# Fitting a minibinder around a target tyrosine

A tyrosine sits on a helix of our target, about one turn from a glycine, so a broad aromatic ring lies beside a spot with no side chain at all. The target is a protein from a Gammaproteobacteria bacterium, annotated as an N-methyl-D-aspartate receptor NMDAR2C subunit.

Here is the target sequence, possibly a single domain: MNTLENRFIDLWCAYSRSPNRQLAKDVHQGLVEYYNEDWRSYHTFKHIRDTLRWLDDCKEHADDSDAIEMAIWFHDCIYVIGASDNEARSRDYFLGVSGGALDDRFRGRVAHLIMDTCHNEKPDSNDGRLIADIDLTSFGLAWEDYYSDFIDVQKECCIHKPATFESKTFYMNKLKERKTIYYSDFYLQHYEASAQHNIANHLDRITLEYQEQGTVS

And here is our starting minibinder, 94 residues long: MSFPLSLRFRTPEFEITVRSNDPEAFREGVRFVEALLARGLSPARVNHRLWLLANETFERGLEGHAFWDEETEESVVVVELAGEVVVIRIRRLQ

A model of the two together, with the target as the first chain:
């Protein structure tokens, strides 16, 4: 039995104007097909499963954990390599499949939360800050899991061209410029120290790697 | 630019409009939608297939994108077929 499928169907129907389990199943099937695209290494169904588990660890701190969960299900469903607006595409995909089917206020909350996973600015809401933190949980994992996730992201990013020092370090350097990696009290307590350690350690390793390749004399 | 060629498909569950300036592109768009409808797919599955077409077209370096039109409450797919733009709109019926 696919317990994640039933979890999605129950959530969809709970916010449906006229509950329709077959519609929910069809929407879930479309998500499965996106997350199983054969070029994906990180943005797969495994990422969604892990992210849902991370939500479960902290959902008591959410104002609307159901809206966060629906946003998690959709937030990476569109991932077009080379596009700069994949979150907006994913949001619009959610709005398209949910139009006329789900409660409009719920749809609005979910659409906003999907955009909070862009990581371009600090979200204004508690739940926006929480989903943004959840989406970055990989930084705060044990080193081996952090590194494994980085390699998977690198595979996706490098489908068309090799990684460079800049491409490997850009986002980590952006995160280091912030006062903290995470926004929420839960993530600051449970993940912040590990994320800071992982990023510092990884940047040191990347720097040493590129020095050893003899590009500096 | 207007899209003078237009065909509307209507089921109890949804409405699809295909539009284009070019007869060959229009026929290809219509044929694609006809094939989806012949399979008896639900609105969500038809929408998914049209969005996938947009993504695949973009990856080939052609016009291919999809979005939600908040003003008309439609899912909109814009794709290049036979060298010309086809616009396909999907509206769920209540």
């Amino acid at each position: 039995m696919n317990t994640l499928e039933n979890r999605f169907i129950d959530l969809w129907c709970a916010y449906s104007r006229s509950p329709n389990r077959q519609l929910a199943k069809d929407v879930h099937q479309g998500l499965v097909e996106y997350y199983n695209e054969d070029w994906r290494s990180y943005h797969t169904f495994k990422h969604i499963r892990d992210t849902l588990r991370w939500l479960d660890d902290c959902k008591e701190h959410a104002d609307d954990s159901d809206a966060i969960e629906m946003a998690i299900w959709f937030h990476d469903c569109i991932y077009v390599i080379g596009a700069s607006d994949n979150e907006a595409r994913s949001r619009d995909y959610f709005l398209g499949v949910s139009g006329g089917a789900l409660d409009d206020r719920f749809r609005g909350r979910v659409a906003h939360l999907i955009m909070d996973t862009c990581h371009n600015e600090k979200p204004d809401s508690n739940d926006g800050r929480l989903i943004a933190d959840i989406d970055l949980t990989s930084f705060g994992l044990a080193w081996e899991d952090y590194y494994s996730d980085f390699i998977d992201v690198q595979k996706e990013c490098c489908i068309h061209k090799p990684a460079t020092f800049e491409s490997k370090t850009f986002y980590m350097n952006k995160l280091k410029e912030r006062k903290t990696i995470y926004y929420s009290d839960f993530y600051l307590q449970h993940y912040e120290a590990s994320a800071q350690h992982n990023i510092a350690n990884h940047l040191d390793r990347i720097t040493l790697e590129y020095q050893e390749q003899g590009t500096v004399s | 630019m207007s899209f003078p060629l237009s065909l509307r498909f209507r089921t109890p569950e949804f409405e699809i409009t295909v539009r284009s300036n070019d007869p060959e592109a229009f026929r290809e768009g219509v044929r694609f939608v006809e094939a989806l409808l012949a399979r008896g797919l639900s609105p969500a599955r038809v929408n998914h297939r049209l969005w996938l077409l947009a993504n695949e077209t973009f990856e080939r370096g052609l016009e291919g994108h999809a979005f939600w039109d908040e003003e008309t409450e439609e899912s909109v797919v814009v794709v290049e077929l036979a060298g010309e733009v086809v616009v396909i709109r999907i509206r769920r019926l209540q």

Every structure and binding outcome here is a computational estimate, and none has been measured.

The binder mostly presents its second helix. There, H48 hydrogen-bonds to our tyrosine, target Y93, and to target E33, while W51 lies against target I78, D92 and Y93. Farther along, binder N55, F58 and E59 gather around target V80. From the binder's third strand, W68 reaches the glycine, target G96. We compare each mutant with the best design so far, which we call the template.

## A44→H/W51→V

Grafting A44→H/W51→V onto the template greatly loosens its predicted grip on the target. In the template's second helix, A44 grazes target L23, D26 and V27, and W51 covers I78, D92 and Y93. The mutant cannot be placed reliably, so we have no new contacts to read. Histidine may crowd one site, or valine may underfill the other. We keep neither.

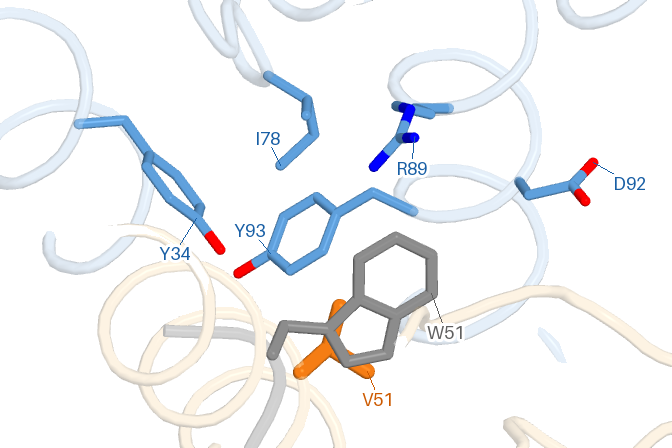
W51→V laid onto the earlier pose near target I78, D92 and Y93, with the old side chain gray, the new one orange and target residues blue. In every panel, a dashed line is a polar contact in that particular model; the description keeps to bonds found in a majority of the models.

## V87→E

Introducing V87→E into the binder raises its predicted affinity. This position is on the fifth strand, where neither valine nor glutamate makes a lasting contact with the target, so the contacts do not explain the gain. E87 joins the template.

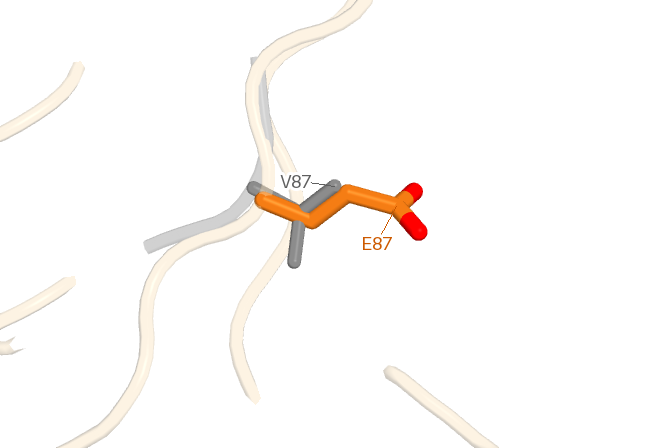
V87→E, with no target residue near enough to be drawn.

## W51→F/L52→R

The W51→F/L52→R mutant's modelled grip is tighter than before. On the second helix, the smaller ring at 51 keeps target D92 and Y93 but lets go of I78. Leucine 52 rests against target Y34, whereas arginine only skims E33 and Y34. Meanwhile, binder N47 gains packing against target G96 and V97, and binder H48 against Y93. Perhaps the helix settles more snugly, though we cannot credit either substitution alone. Both go forward.

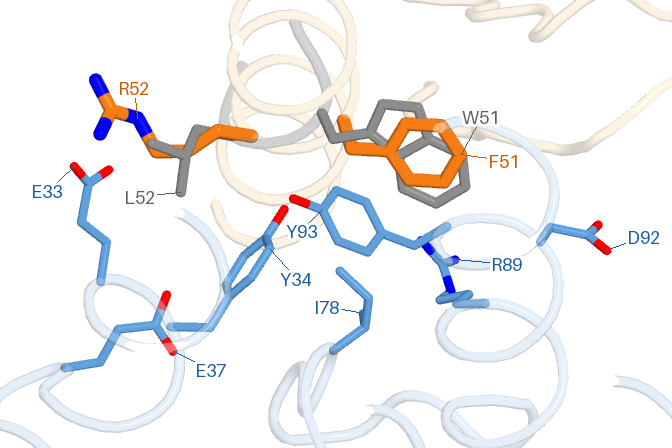
W51→F/L52→R among target E33, Y34, I78, D92 and Y93.

## F58→Y

F58→Y is, by prediction, a probable wash. Either ring, late in the second helix, leans on target loop residues V80 and A83. The added hydroxyl appears to find no useful partner, and the template keeps F58.

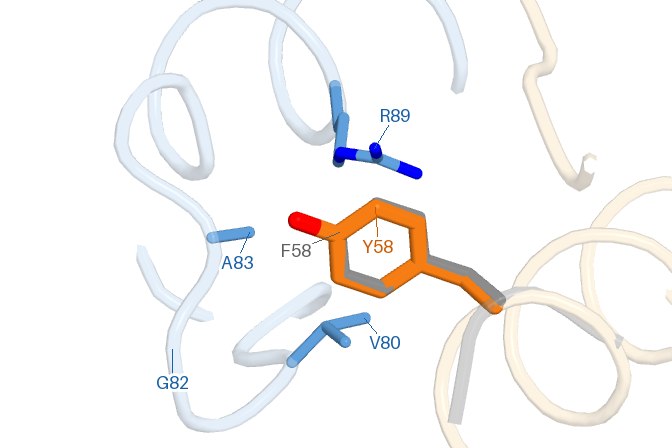
F58→Y beside target V80, G82, A83 and R89.

## W68→V

Grafting W68→V onto the template loosens its computed grip. Valine preserves this strand's backbone hydrogen bond to target D92 and still meets D92 and L95, but it falls short of G96. Elsewhere, binder N47 also loses G96, and binder H48 and R92 lose hydrogen bonds to target Y93 and G99, respectively. A flat indole plausibly covers the backbone exposed at a glycine better than a short, branched side chain can. W68 stays.

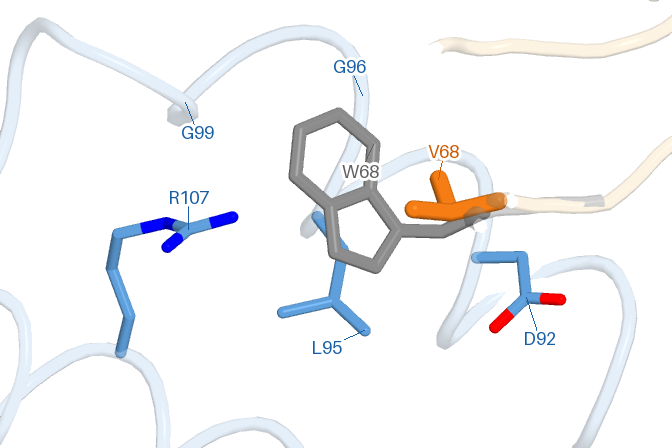
W68→V facing target D92, L95, G96 and G99.

## R45→Q

Introducing R45→Q keeps the expected affinity about where it is. Arginine, early in the second helix, rests on target D26 and forms a salt bridge with E33. Glutamine retains only the packing, which suggests that the bridge contributes little, as is common for charge pairs exposed to water. We keep R45.

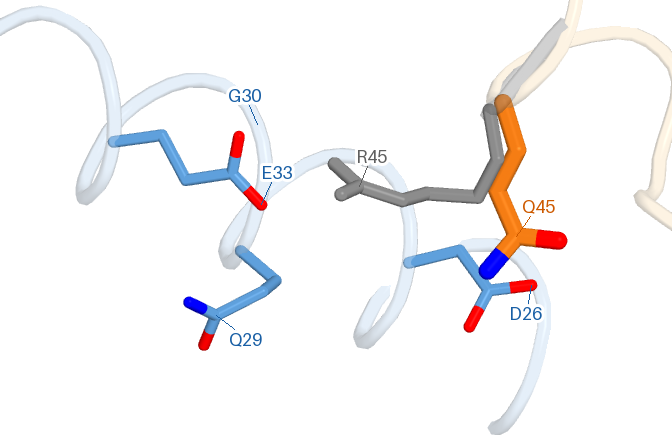
R45→Q alongside target D26, Q29, G30 and E33.

## R49→K

The R49→K mutant's predicted grip is no tighter or looser than before. Arginine at this helix position has no consistent partner on the target, and lysine merely brushes target E33. The positive charge survives, and there seems to be little else to disturb. The template is unchanged.

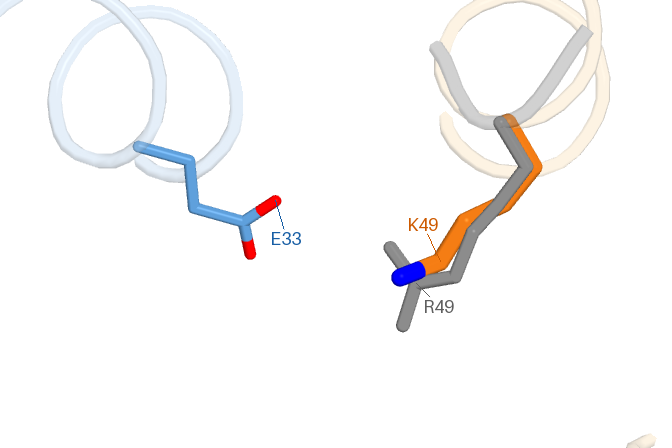
R49→K near target E33.

## E59→V

For E59→V, the forecast is probably no difference in binding. Glutamate reaches from the second helix to target V80, while the shorter valine hardly gets there. That contact apparently matters little, and E59 remains.

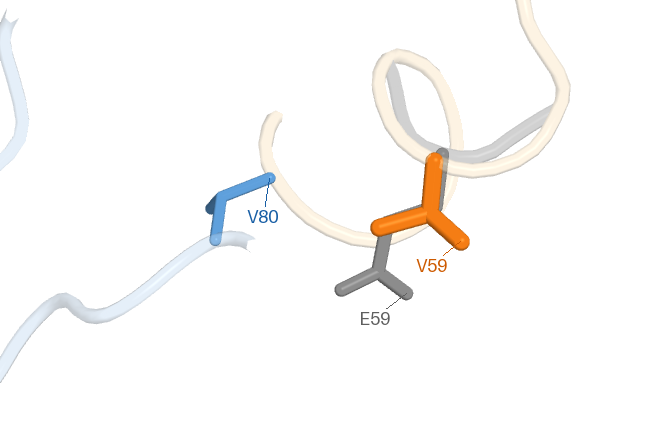
E59→V next to target V80.

## F58→L/R92→A

Grafting F58→L/R92→A onto the template leaves its modelled grip essentially unchanged. Leucine holds target V80 but gives up A83, and binder E59 slips away from V80. On the fifth strand, R92 donates hydrogen bonds to the backbone of target V97 and G99, whereas alanine just grazes G99. These lost contacts look dispensable, at least in this combination. Neither substitution is adopted.

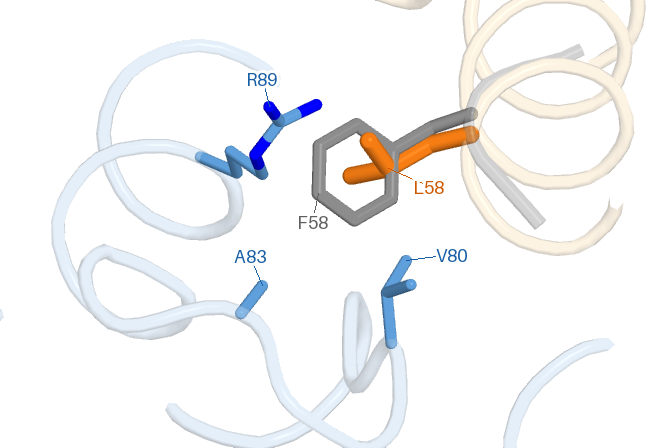
F58→L with target V80, A83 and R89.

## A44→D

Introducing A44→D sharply lowers the predicted affinity. Alanine sits lightly against target L23, V27 and V97, while aspartate presses into L23 and V27. Binder S42 loses its hydrogen bond to target D26, and binder N47 loses G96 and V97, although binder H48 gains contacts with G30, E33 and Y34.

The likely trouble is a carboxylate shedding water to sit among hydrophobic side chains, close to the acidic D26. A preference for something small here would also fit the earlier histidine mutant, though that carries a second substitution. A44 stays.

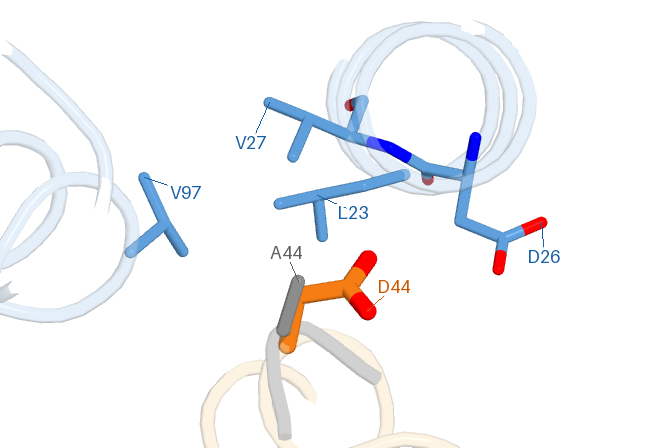
A44→D amid target L23, D26, V27 and V97.

## H48→R

The H48→R mutant's computed grip is far looser than before. Both side chains, midway along the second helix, lie against target G30, Y34 and Y93. Histidine hydrogen-bonds to E33 and Y93, and arginine trades those bonds for a salt bridge with E33. Binder N55 also leaves target I78 and bonds to R89. The contacts alone hardly explain so large a drop, but a long, charged chain may fit poorly where a compact ring meets two tyrosines. We retain H48.

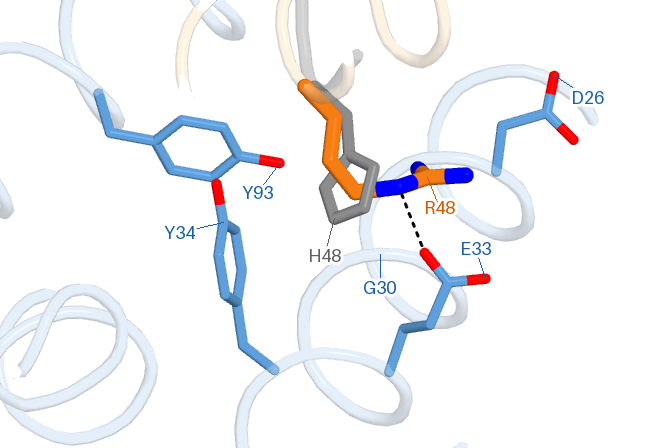
H48→R among target G30, E33, Y34 and Y93.

## R92→I

R92→I comes out as a probable tie in predicted binding. Isoleucine cannot make arginine's hydrogen bonds to the backbone of target V97 and G99, and it only skirts G99. Binder H48 also exchanges its bonds to target E33 and Y93 for one to the G30 backbone, plus packing on E33. Again R92 looks optional, but the template stands.

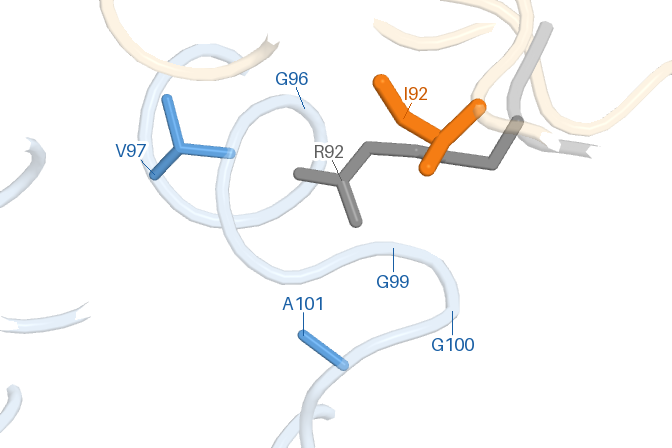
R92→I near target G96, V97, G99 and G100.

## F67→M

Grafting F67→M onto the template leaves its expected grip much the same. Either side chain on the third strand makes only glancing contact with target D92. Binder F51 takes over target I78 from binder N55, which now hydrogen-bonds to target Y34. The reshuffle brings no evident benefit, so F67 remains.

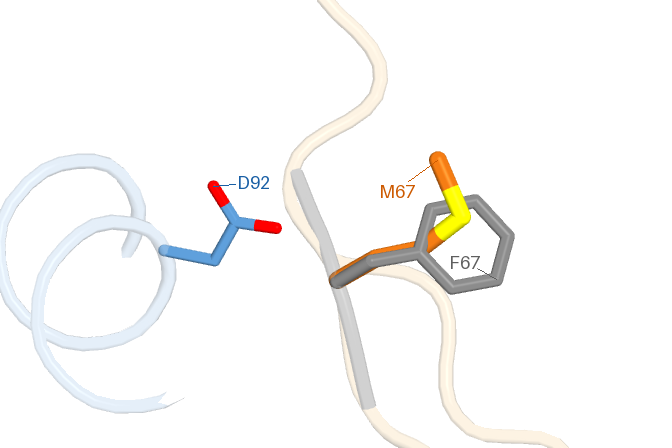
F67→M beside target D92.

## H48→F/R92→I

Introducing H48→F/R92→I roughly preserves the computed affinity. Phenylalanine lacks histidine's hydrogen bonds to target E33 and Y93, yet nestles against G30, E33 and Y34, with a backbone hydrogen bond to Y34. Isoleucine again forfeits the bonds to target V97 and G99. Binder A44 gains packing against target D26 and V27, while binder N47 loses G96.

Since R92→I alone is about neutral, we can infer that position 48 accepts another ring much more readily than arginine. Neither substitution goes forward.

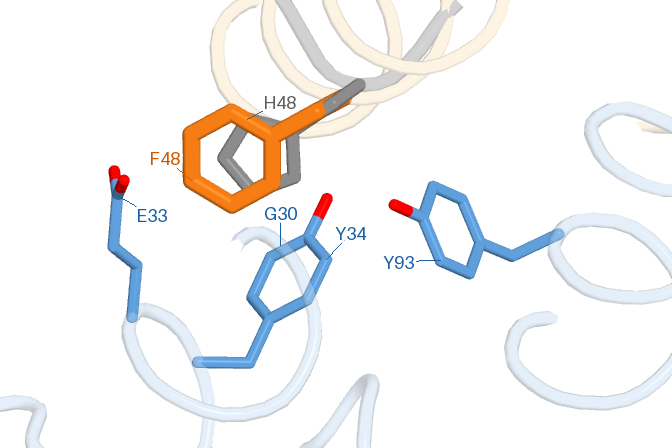
H48→F facing target G30, E33, Y34 and Y93.

## N47→I

The N47→I mutant's predicted grip is tighter than before. Asparagine, on the second helix, touches target G96 and V97, and isoleucine covers both and extends to Y93. Binder A44 now rests on V97 too. Binder H48 swaps its hydrogen bonds to target E33 and Y93 for a G30 backbone bond and packing against E33, and binder N55 leaves target I78. A hydrocarbon side chain probably suits this nonpolar patch better than an amide, which is costly to take out of water. I47 enters the template.

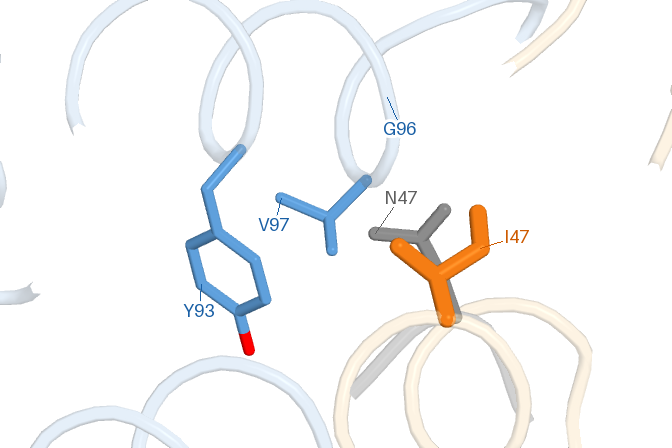
N47→I against target Y93, G96 and V97.

## E59→L

E59→L is predicted to be a likely wash. Leucine keeps glutamate's contact with target V80 and adds I81. Taken with the valine mutant, this suggests that hydrophobic character at this end of the helix earns little. We stay with E59.

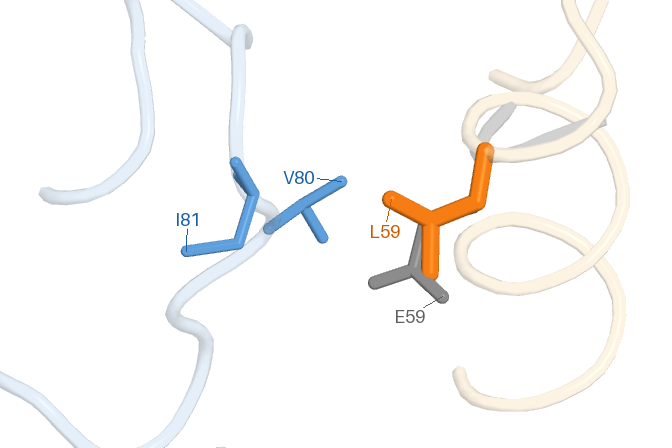
E59→L next to target V80 and I81.

## I47→V

Grafting I47→V onto the template leaves its modelled grip about the same. Valine, one carbon smaller, still covers target G96 and V97 but no longer reaches Y93. So isoleucine's advantage over asparagine probably owes more to being nonpolar than to touching the tyrosine. I47 is retained.

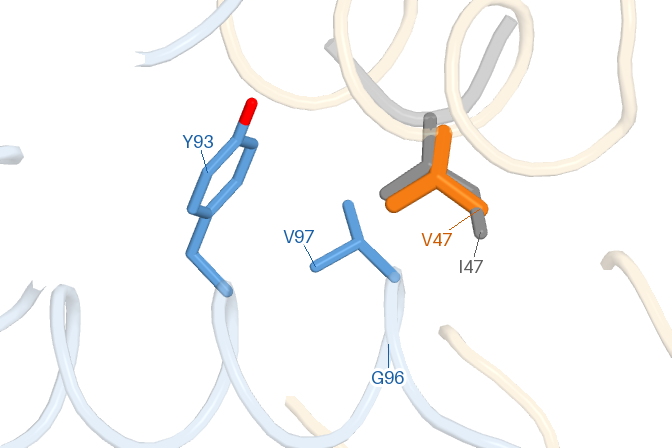
I47→V by target Y93, G96 and V97.

## What this target wants from a binder

The best design carries N47→I/W51→F/L52→R/V87→E. It is predicted to bind far better than the starting design, and its interface is modelled with confidence.

Here is its sequence: MSFPLSLRFRTPEFEITVRSNDPEAFREGVRFVEALLARGLSPARVIHRLFRLANETFERGLEGHAFWDEETEESVVVVELAGEVVEIRIRRLQ

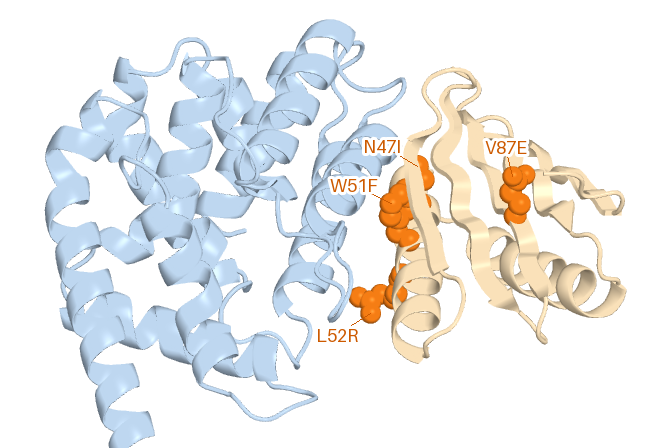
The whole final complex, with the target pale blue, the binder pale orange and side chains that differ from the start as orange spheres.

The predictions favor a closely fitted, largely nonpolar surface over target Y93, G96 and V97. On the binder's second helix, that means a small alanine at 44, isoleucine or valine at 47, and a ring at 48, either histidine or phenylalanine. On the third strand, they favor tryptophan at 68, spanning target D92, L95 and G96. Phenylalanine at 51 is favored together with arginine at 52, though their separate contributions are unknown, and glutamate at 87 helps for reasons the contacts do not reveal.

Binder positions 45, 49, 58, 59, 67 and 92 tolerate the substitutions tried, even when a salt bridge or hydrogen bonds disappear. What the predictions disfavor is aspartate at 44, arginine at 48, valine at 68, and histidine at 44 paired with valine at 51.